Q: What is the target, and where does the binder sit?

A: It is a bacterial TfoX/Sxy family protein. The binder, a nanobody, is modelled against a patch of strands and loops with exposed aromatic and methionine side chains, along with some charged ones.

Q: The target sequence is: MAQAPDSDFIAHLLEMLEPLGGVSAKRMFGGHGFFRDGLMFGLVADGVFYLKVDQENAADFEEKGLPPFSYEKKDGKVFAMSYRQCPEEALESPLVMKRWAAAAFEAAMRAKQKSPKKPSRTPRNSKP

The starting nanobody is: QVQLVESGGGLVQAGDSLTLSCAASGRTSRIAEVGWFRQHPGKEREFVASIPVFEDSTYYADSVKGRFTISRDDVKNMVYLQMNSLKPEDTAVYYCAAKRLRRGGEGANEYAYWGQGTQVTVSS

Structure prediction before any mutation:
């Protein structure tokens, strides 16, 4: 049962995210999702904080070489989630974090507006 | 280190429902996706369903689509497979498996953690 003490890291992230306002963290299996206004804009998995990315904010991450949160799907294609590792300077500065997290939240808002199903995937209708 | 333990298998009749459970423990922060696989007698394991941890999507093999539902409980670190309208061809050992996340842009490429399996037998 007992997990490693991610709680110190989660608390630190919430402190760095205070200038964005309205941020909460929720457990998601062994990790955490970071939400504002009901939209997930960040996540922690295996001790790493990741931020939501789309075409509009991706260049900033690519310039710094920040790796994606990704894994291979069962059809052999690599699926990179729309998240990339948060830059180290944001982890230590609330003002820097605000800039990066605000851009991530804007990406989350754009994704909600465009929520089309990804093509070519096995259909699903997972209803409990 | 991650441990996966399945439960809920058993003997049922065709048309019945059954729910399998998978309990994850240990370093569950490394898990990026959980899936169910099954192995029919004399055959290789085949994919049944999966649920990524940080997405609202689920994935199913064509043979179970519409009958099976995968879900998770994020607080208890549990993944469930609800199996409805069971058929004799669903008879198999069912395995819970998990993909590991790797840092540095390297994604989880395979299901790295496996449970011991639970038998589901559907009689005519």
């Amino acid at each position: 049962m007992a997990q490693a003490p991610d709680s110190d890291f989660i608390a630190h992230l919430l402190e760095m995210l205070e200038p964005l306002g309205g941020v909460s963290a929720k457990r998601m299996f062994g990790g955490h999702g970071f939400f504002r206004d009901g939209l997930m804009f960040g996540l922690v998995a295996d001790g790493v904080f990741y931020l939501k990315v789309d075409q509009e904010n991706a260049a900033d991450f690519e310039e710094k070489g920040l790796p994606p949160f990704s894994y291979e799907k069962k059809d052999g294609k690599v699926f990179a989630m729309s998240y990339r590792q948060c830059p180290e300077e944001a982890l230590e500065s609330p003002l820097v974090m605000k800039r990066w997290a605000a851009a991530a939240f804007e990406a989350a808002m754009r994704a909600k507006q465009k929520s089309p199903k990804k093509p070519s995937r096995t259909p699903r209708n997972s209803k409990p | 280190q991650v441990q996966l333990v399945e439960s809920g298998g058993g003997l049922v009749q065709a048309g019945d429902s059954l729910t399998l459970s998978c309990a994850a423990s240990g370093r569950t922060s490394r898990i990026a996706e959980v899936g169910w696989f099954r192995q029919h007698p004399g055959k290789e394991r085949e994919f049944v369903a999966s649920i990524p941890v940080f997405e609202d999507s689920t994935y199913y093999a064509d043979s179970v689509k519409g009958r099976f539902t995968i879900s998770r409980d994020d607080v208890k670190n549990m993944v469930y497979l609800q199996m409805n309208s069971l058929k004799p061809e669903d008879t198999a050992v069912y395995y819970c498996a998990a993909k590991r996340l790797r840092r540095g842009g390297e994604g989880a490429n395979e299901y790295a953690y496996w449970g011991q399996g639970t038998q589901v037998t559907v009689s005519s």

How do they meet?

A: Numbering runs sequentially along each chain, not by an antibody scheme. The target's F29 lies among the binder's A24, I31, V34, V53, D74, N77 and V79. CDR2 covers a neighboring hydrophobic patch, while polar contacts reach the target's D46 and Y71 to K73. All structures and outcomes here are computed, with each verdict resting on a predicted interface rather than an experiment. Each variant is compared with the baseline, the best design so far.

Q: What does S29K do in CDR1?

A: It is strongly disfavored by the calculation. The binder's S29 makes a backbone-to-backbone hydrogen bond with the target's D46, and with lysine there the complex has no reliable placement. Lysine could make the same backbone bond, so its length or charge is the likelier problem.

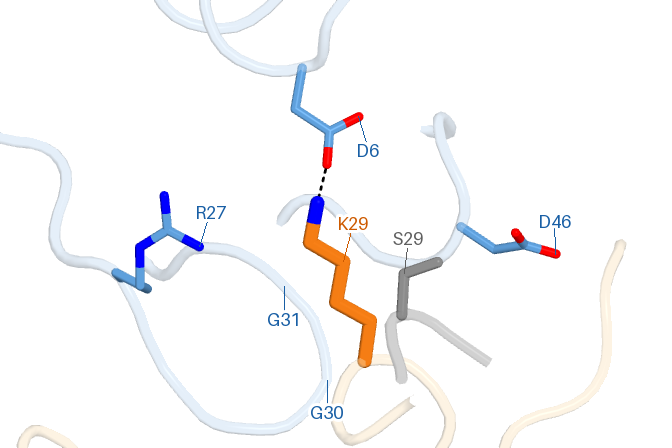
S29K near the target's D6, R27 and D46, with the old side chain gray, the new one orange and target residues blue. Only one of the repeated predictions is pictured each time, with dashes for its possible hydrogen bonds; the text follows the consensus of the predictions, so the two can differ.

Q: How about R30K+E106Y, in CDR1 and CDR3?

A: The pair is predicted to be harmful. K30 stays against the target's D46 and adds a salt bridge. Y106, replacing a glutamate with no steady partner, meets the target's V78 and bonds backbone to backbone with S70. But the binder shifts and its S29 loses the bond to D46, which may outweigh those gains.

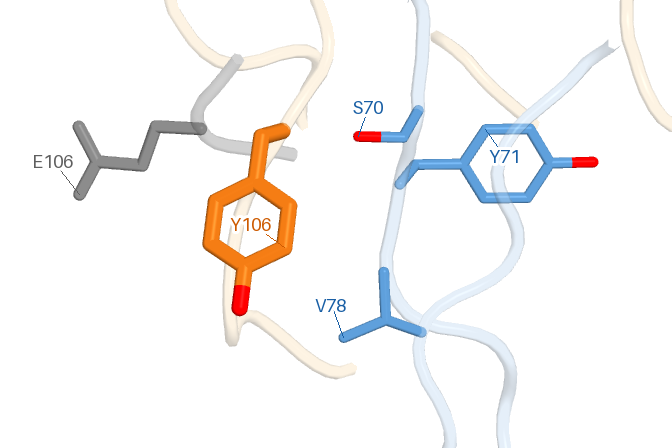
E106Y beside the target's S70, Y71 and V78.

Q: And F54V+G107H, in CDR2 and CDR3?

A: The calculation disfavors it heavily, and no dependable pose emerges. The binder's F54 rests against the target's M28, G31, M40, L43, A45, F69 and M81, whereas G107 has no lasting contact. Valine probably leaves that greasy hollow underfilled, though the histidine could contribute too.

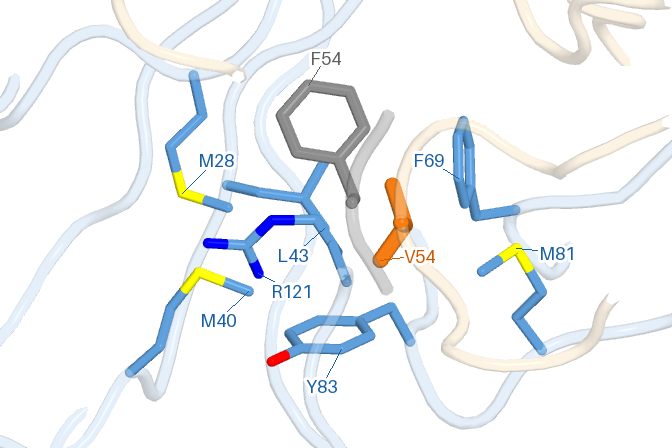
F54V among the target's M28, M40, L43, F69 and M81.

Q: What about F54D+L101Y, in the same loops?

A: This is predicted to be very harmful, with the binder's position left uncertain. Aspartate would bring a charge into the hydrophobic hollow that F54 fills. Tyrosine adds bulk where the binder's L101 touches the target's A45 and F69. Either swap could be responsible.

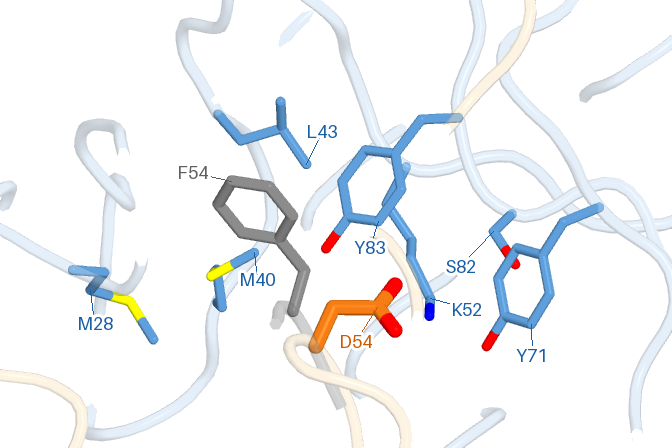
F54D with the target's M28, M40, L43 and Y71.

Q: How does G107E+A108T fare in CDR3?

A: It is predicted to be harmless, though no improvement. E107 only grazes the target's V78, and T108 brushes E72 as alanine does. Both seem too peripheral for these swaps to matter. The baseline remains the starting design.

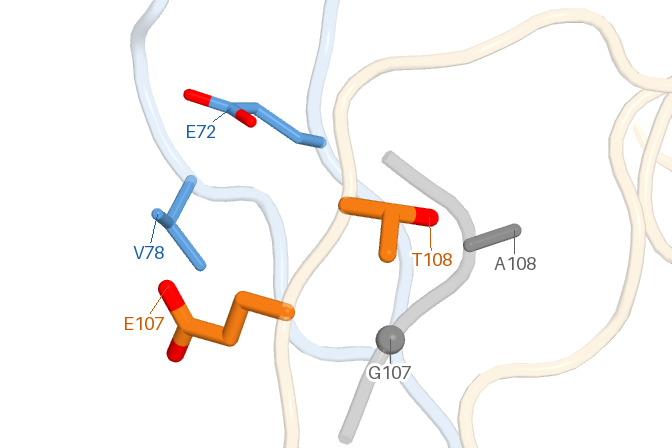
G107E and A108T near the target's E72 and V78, with the old binder laid onto the new pose.

Q: What happens with Y59N in CDR2?

A: The calculation is about indifferent, so the swap is not kept. The shorter asparagine gives up tyrosine's hydrogen bond to the target's K73, and the binder's E55 leaves the target's F79. Those contacts appear dispensable here.

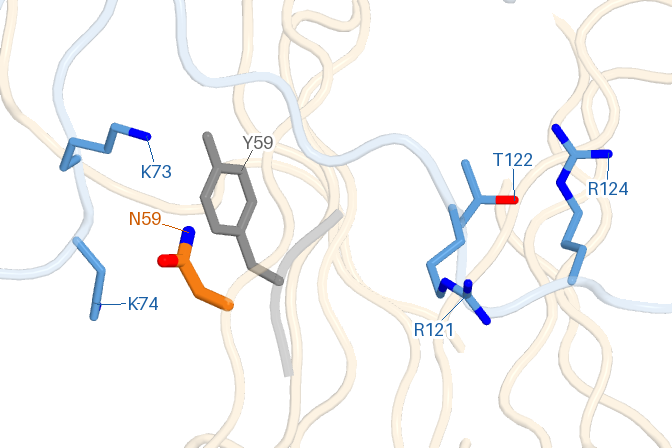
Y59N near the target's K73 and K74.

Q: What comes of L101R+G107N in CDR3?

A: It is disfavored by the calculation, and the pose becomes unreliable. The binder's L101 offers a nonpolar surface to the target's A45 and F69, which a long, charged arginine probably suits poorly. G107 has no steady contact to lose, but the asparagine's effect cannot be separated out.

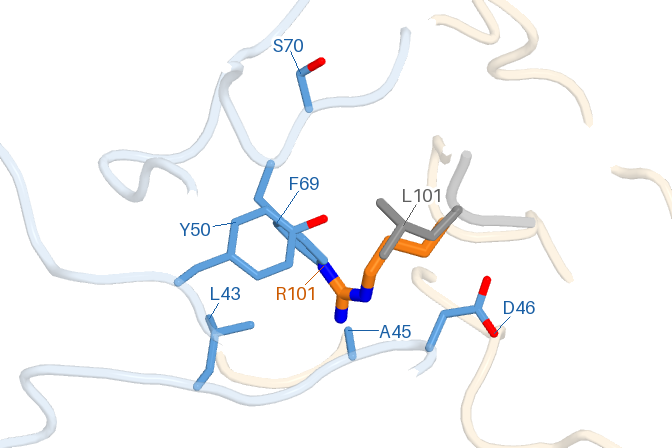
L101R near the target's A45, D46 and F69, with the variant laid onto the baseline's pose.

Q: And V53Y in CDR2?

A: The swap is predicted to be severely harmful. The binder's V53 nestles against the target's M28 and F29, and with tyrosine the prediction finds no convincing arrangement. The likely reason is that a large ring cannot fit the space valine occupies.

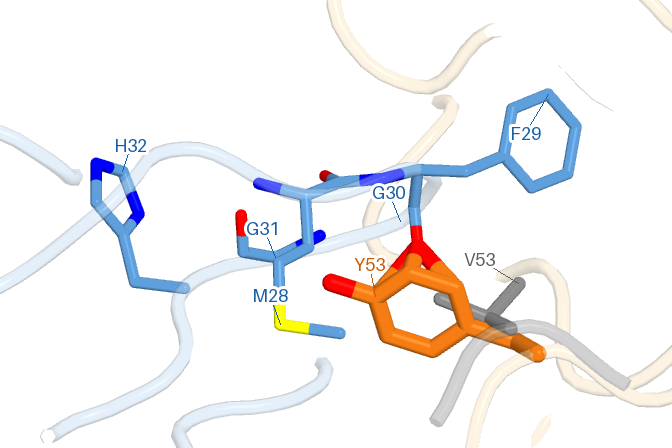
V53Y beside the target's M28, F29 and G30.

Q: What does S50R do in CDR2?

A: It comes out roughly neutral and is not carried forward. Neither serine nor arginine holds a target contact. The pose shifts, separating the binder's F54 from the target's M81 and E55 from F79, and breaking K99's hydrogen bond to the target's E72 backbone. The contacts don't explain why this costs so little.

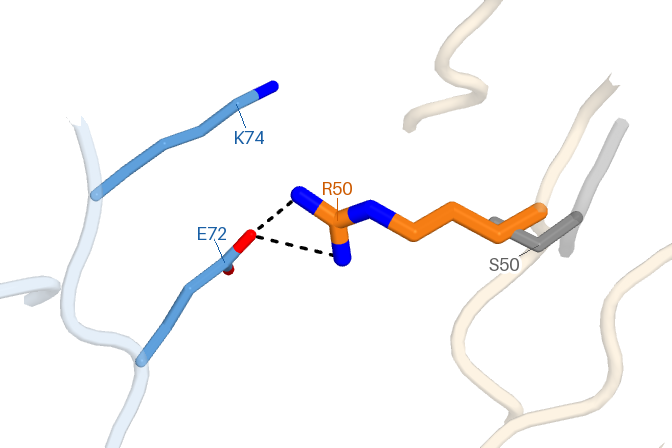
S50R near the target's E72 and K74.

Q: How about G104I+Y111H in CDR3?

A: This pair is favored by the calculation and becomes the baseline. Glycine scarcely reaches the target's P67, while isoleucine settles against its nonpolar ring. H111 skims the target's E72, where tyrosine has no steady contact. The binder's R103 also gains a salt bridge with the target's D46, though K99 loses its bond to E72. The new packing and salt bridge plausibly account for the gain, but neither swap can be credited alone.

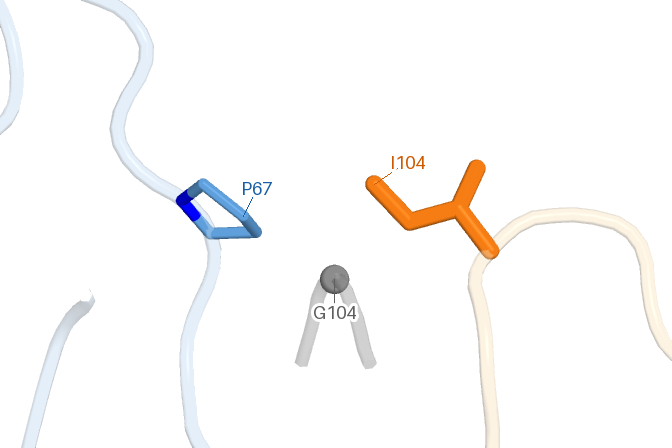
G104I beside the target's P67, with the old binder laid onto the new pose.

Q: What about P52L+R103G, in CDR2 and CDR3?

A: Together they are predicted to be harmful. Leucine leans on the target's Y71, which proline only brushes, and the binder's F54 and E55 pick up the target's G31 and M81, respectively. Glycine, however, removes R103's salt bridge with D46. That loss may outweigh the extra packing, and both swaps could also loosen their loops.

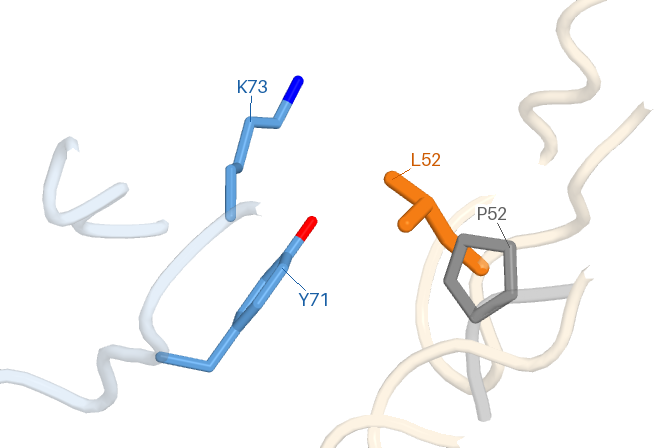
P52L beside the target's Y71 and K73.

Q: And T28K+V53I, in CDR1 and CDR2?

A: The calculation strongly disfavors this variant and cannot place it with confidence. The binder's T28 lightly touches the target's F29 and G30, and V53 sits against M28 and F29. Isoleucine is only slightly larger than valine, so crowding would imply a very tight fit. That agrees with V53Y, but the lysine could equally be the cause.

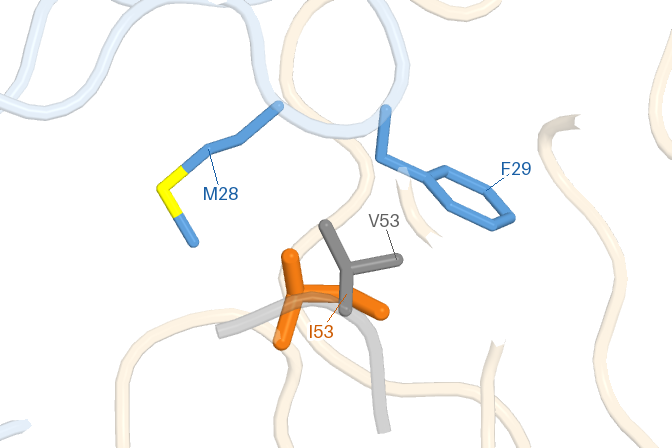
V53I beside the target's M28 and F29.

Q: What does T58E+R100D do, in CDR2 and CDR3?

A: It is predicted to be helpful, and both swaps join the baseline. Direct contacts change little: E58 grazes the target's R121, where threonine has no steady partner, and D100 brushes Y71 as arginine does. Elsewhere, the binder's R102 gains a salt bridge with the target's E72. Reversing a charge in arginine-rich CDR3 may help arrange the loop, though the two swaps' shares are unknown.

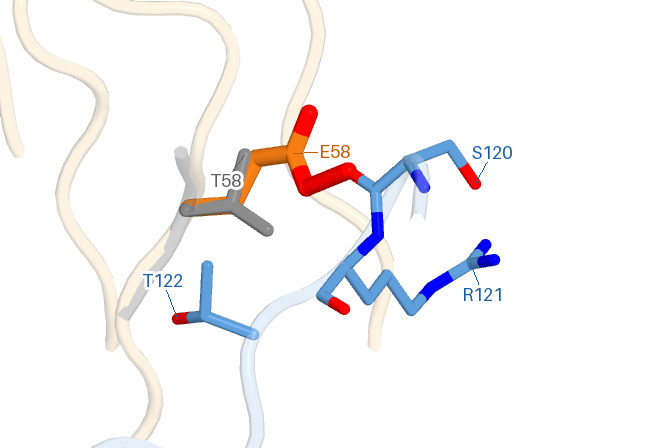
T58E near the target's S120, R121 and T122, with the old binder laid onto the new pose.

Q: How does I31T fare in CDR1?

A: The prediction is that it is harmless, with no real gain, so isoleucine stays. Threonine, branched like isoleucine, still touches the target's F29, and the binder's T28 now rests there too. R102 loses its salt bridge with the target's E72. This side of F29 seems to tolerate a smaller, more polar neighbor.

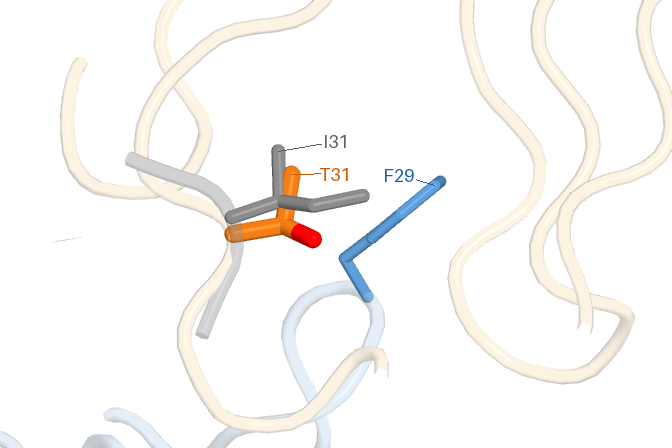
I31T beside the target's F29.

Q: What happens with F54R in CDR2?

A: It is sharply disfavored by the calculation, leaving no trustworthy pose. In this baseline, the binder's F54 lies against the target's M28, L43, A45, F69 and M81. Arginine has size, but would bury a charge among them. This lone swap shows that the position matters and, with the valine and aspartate variants, suggests it needs both bulk and hydrophobicity.

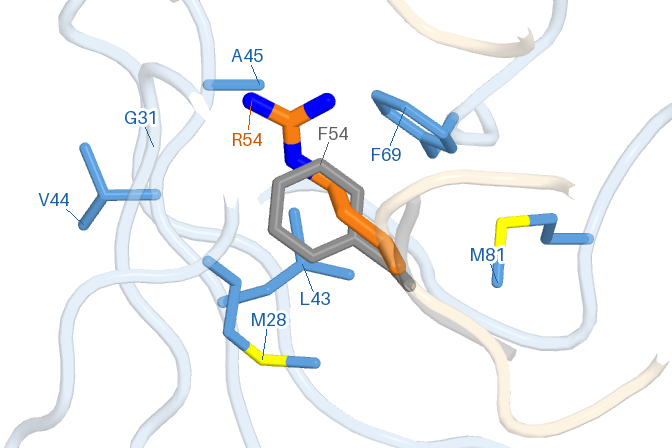
F54R among the target's M28, L43, A45, F69 and M81, with the variant laid onto the baseline's pose.

Q: And L101V in CDR3?

A: The calculation favors it, making it the new baseline. Valine keeps leucine's contact with the target's F69 but lets go of A45. The binder's E55 regains the target's F79, while R102 loses its salt bridge with E72. These contacts don't clearly explain the gain. A compact nonpolar residue may let the loop seat better, consistent with the poorer variants carrying tyrosine or arginine here.

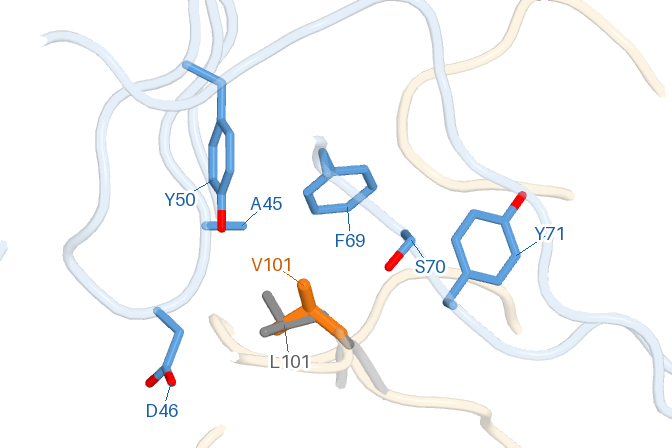
L101V near the target's A45, F69 and Y71.

Q: Which design is best overall?

A: The one carrying T58E+R100D+L101V+G104I+Y111H. Its modelled interface is confident, and it is strongly favored over the start.

Its sequence is: QVQLVESGGGLVQAGDSLTLSCAASGRTSRIAEVGWFRQHPGKEREFVASIPVFEDSEYYADSVKGRFTISRDDVKNMVYLQMNSLKPEDTAVYYCAAKDVRRIGEGANEHAYWGQGTQVTVSS

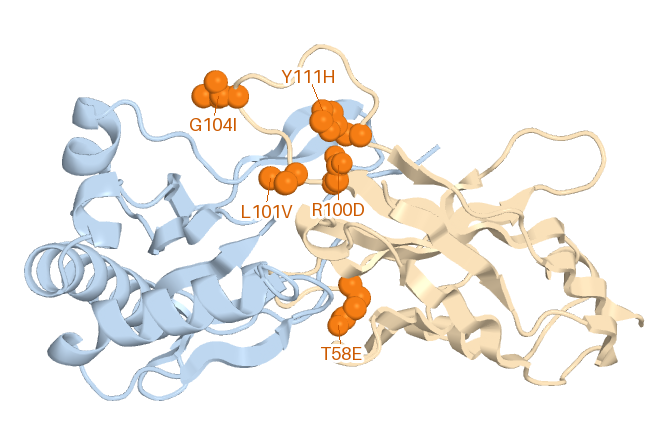
The whole final complex, with the target pale blue, the binder pale orange and side chains that differ from the start as orange spheres.

Q: What does this target want from a binder?

A: The predictions favor a closely fitted hydrophobic core. The binder's F54 supplies a large nonpolar ring for the hollow around the target's M28, L43 and F69. A small V53 sits against M28 and F29, with CDR1 and framework residues enclosing F29. In CDR3, they favor compact valine at 101 against the target's F69, and the best design has nonpolar isoleucine at 104 against P67.

Around that core, the favored design pairs opposite charges: the binder's R30 and R103 with the target's D46, K99 with E72, and E33 with K73. The binder's E55 hydrogen-bonds to Y71, and its small S29 bonds through the backbone to D46.

The predictions argue against lysine at binder position 29, a large ring at 53 and charge at 54. Less certainly, since the swaps come paired, they discourage shrinking 54, enlarging 101 or removing R103. Positions 31, 50, 59, 107 and 108 tolerate some swaps without benefit. Added contacts alone are no sign of stronger predicted binding, especially when existing polar links to D46 are lost.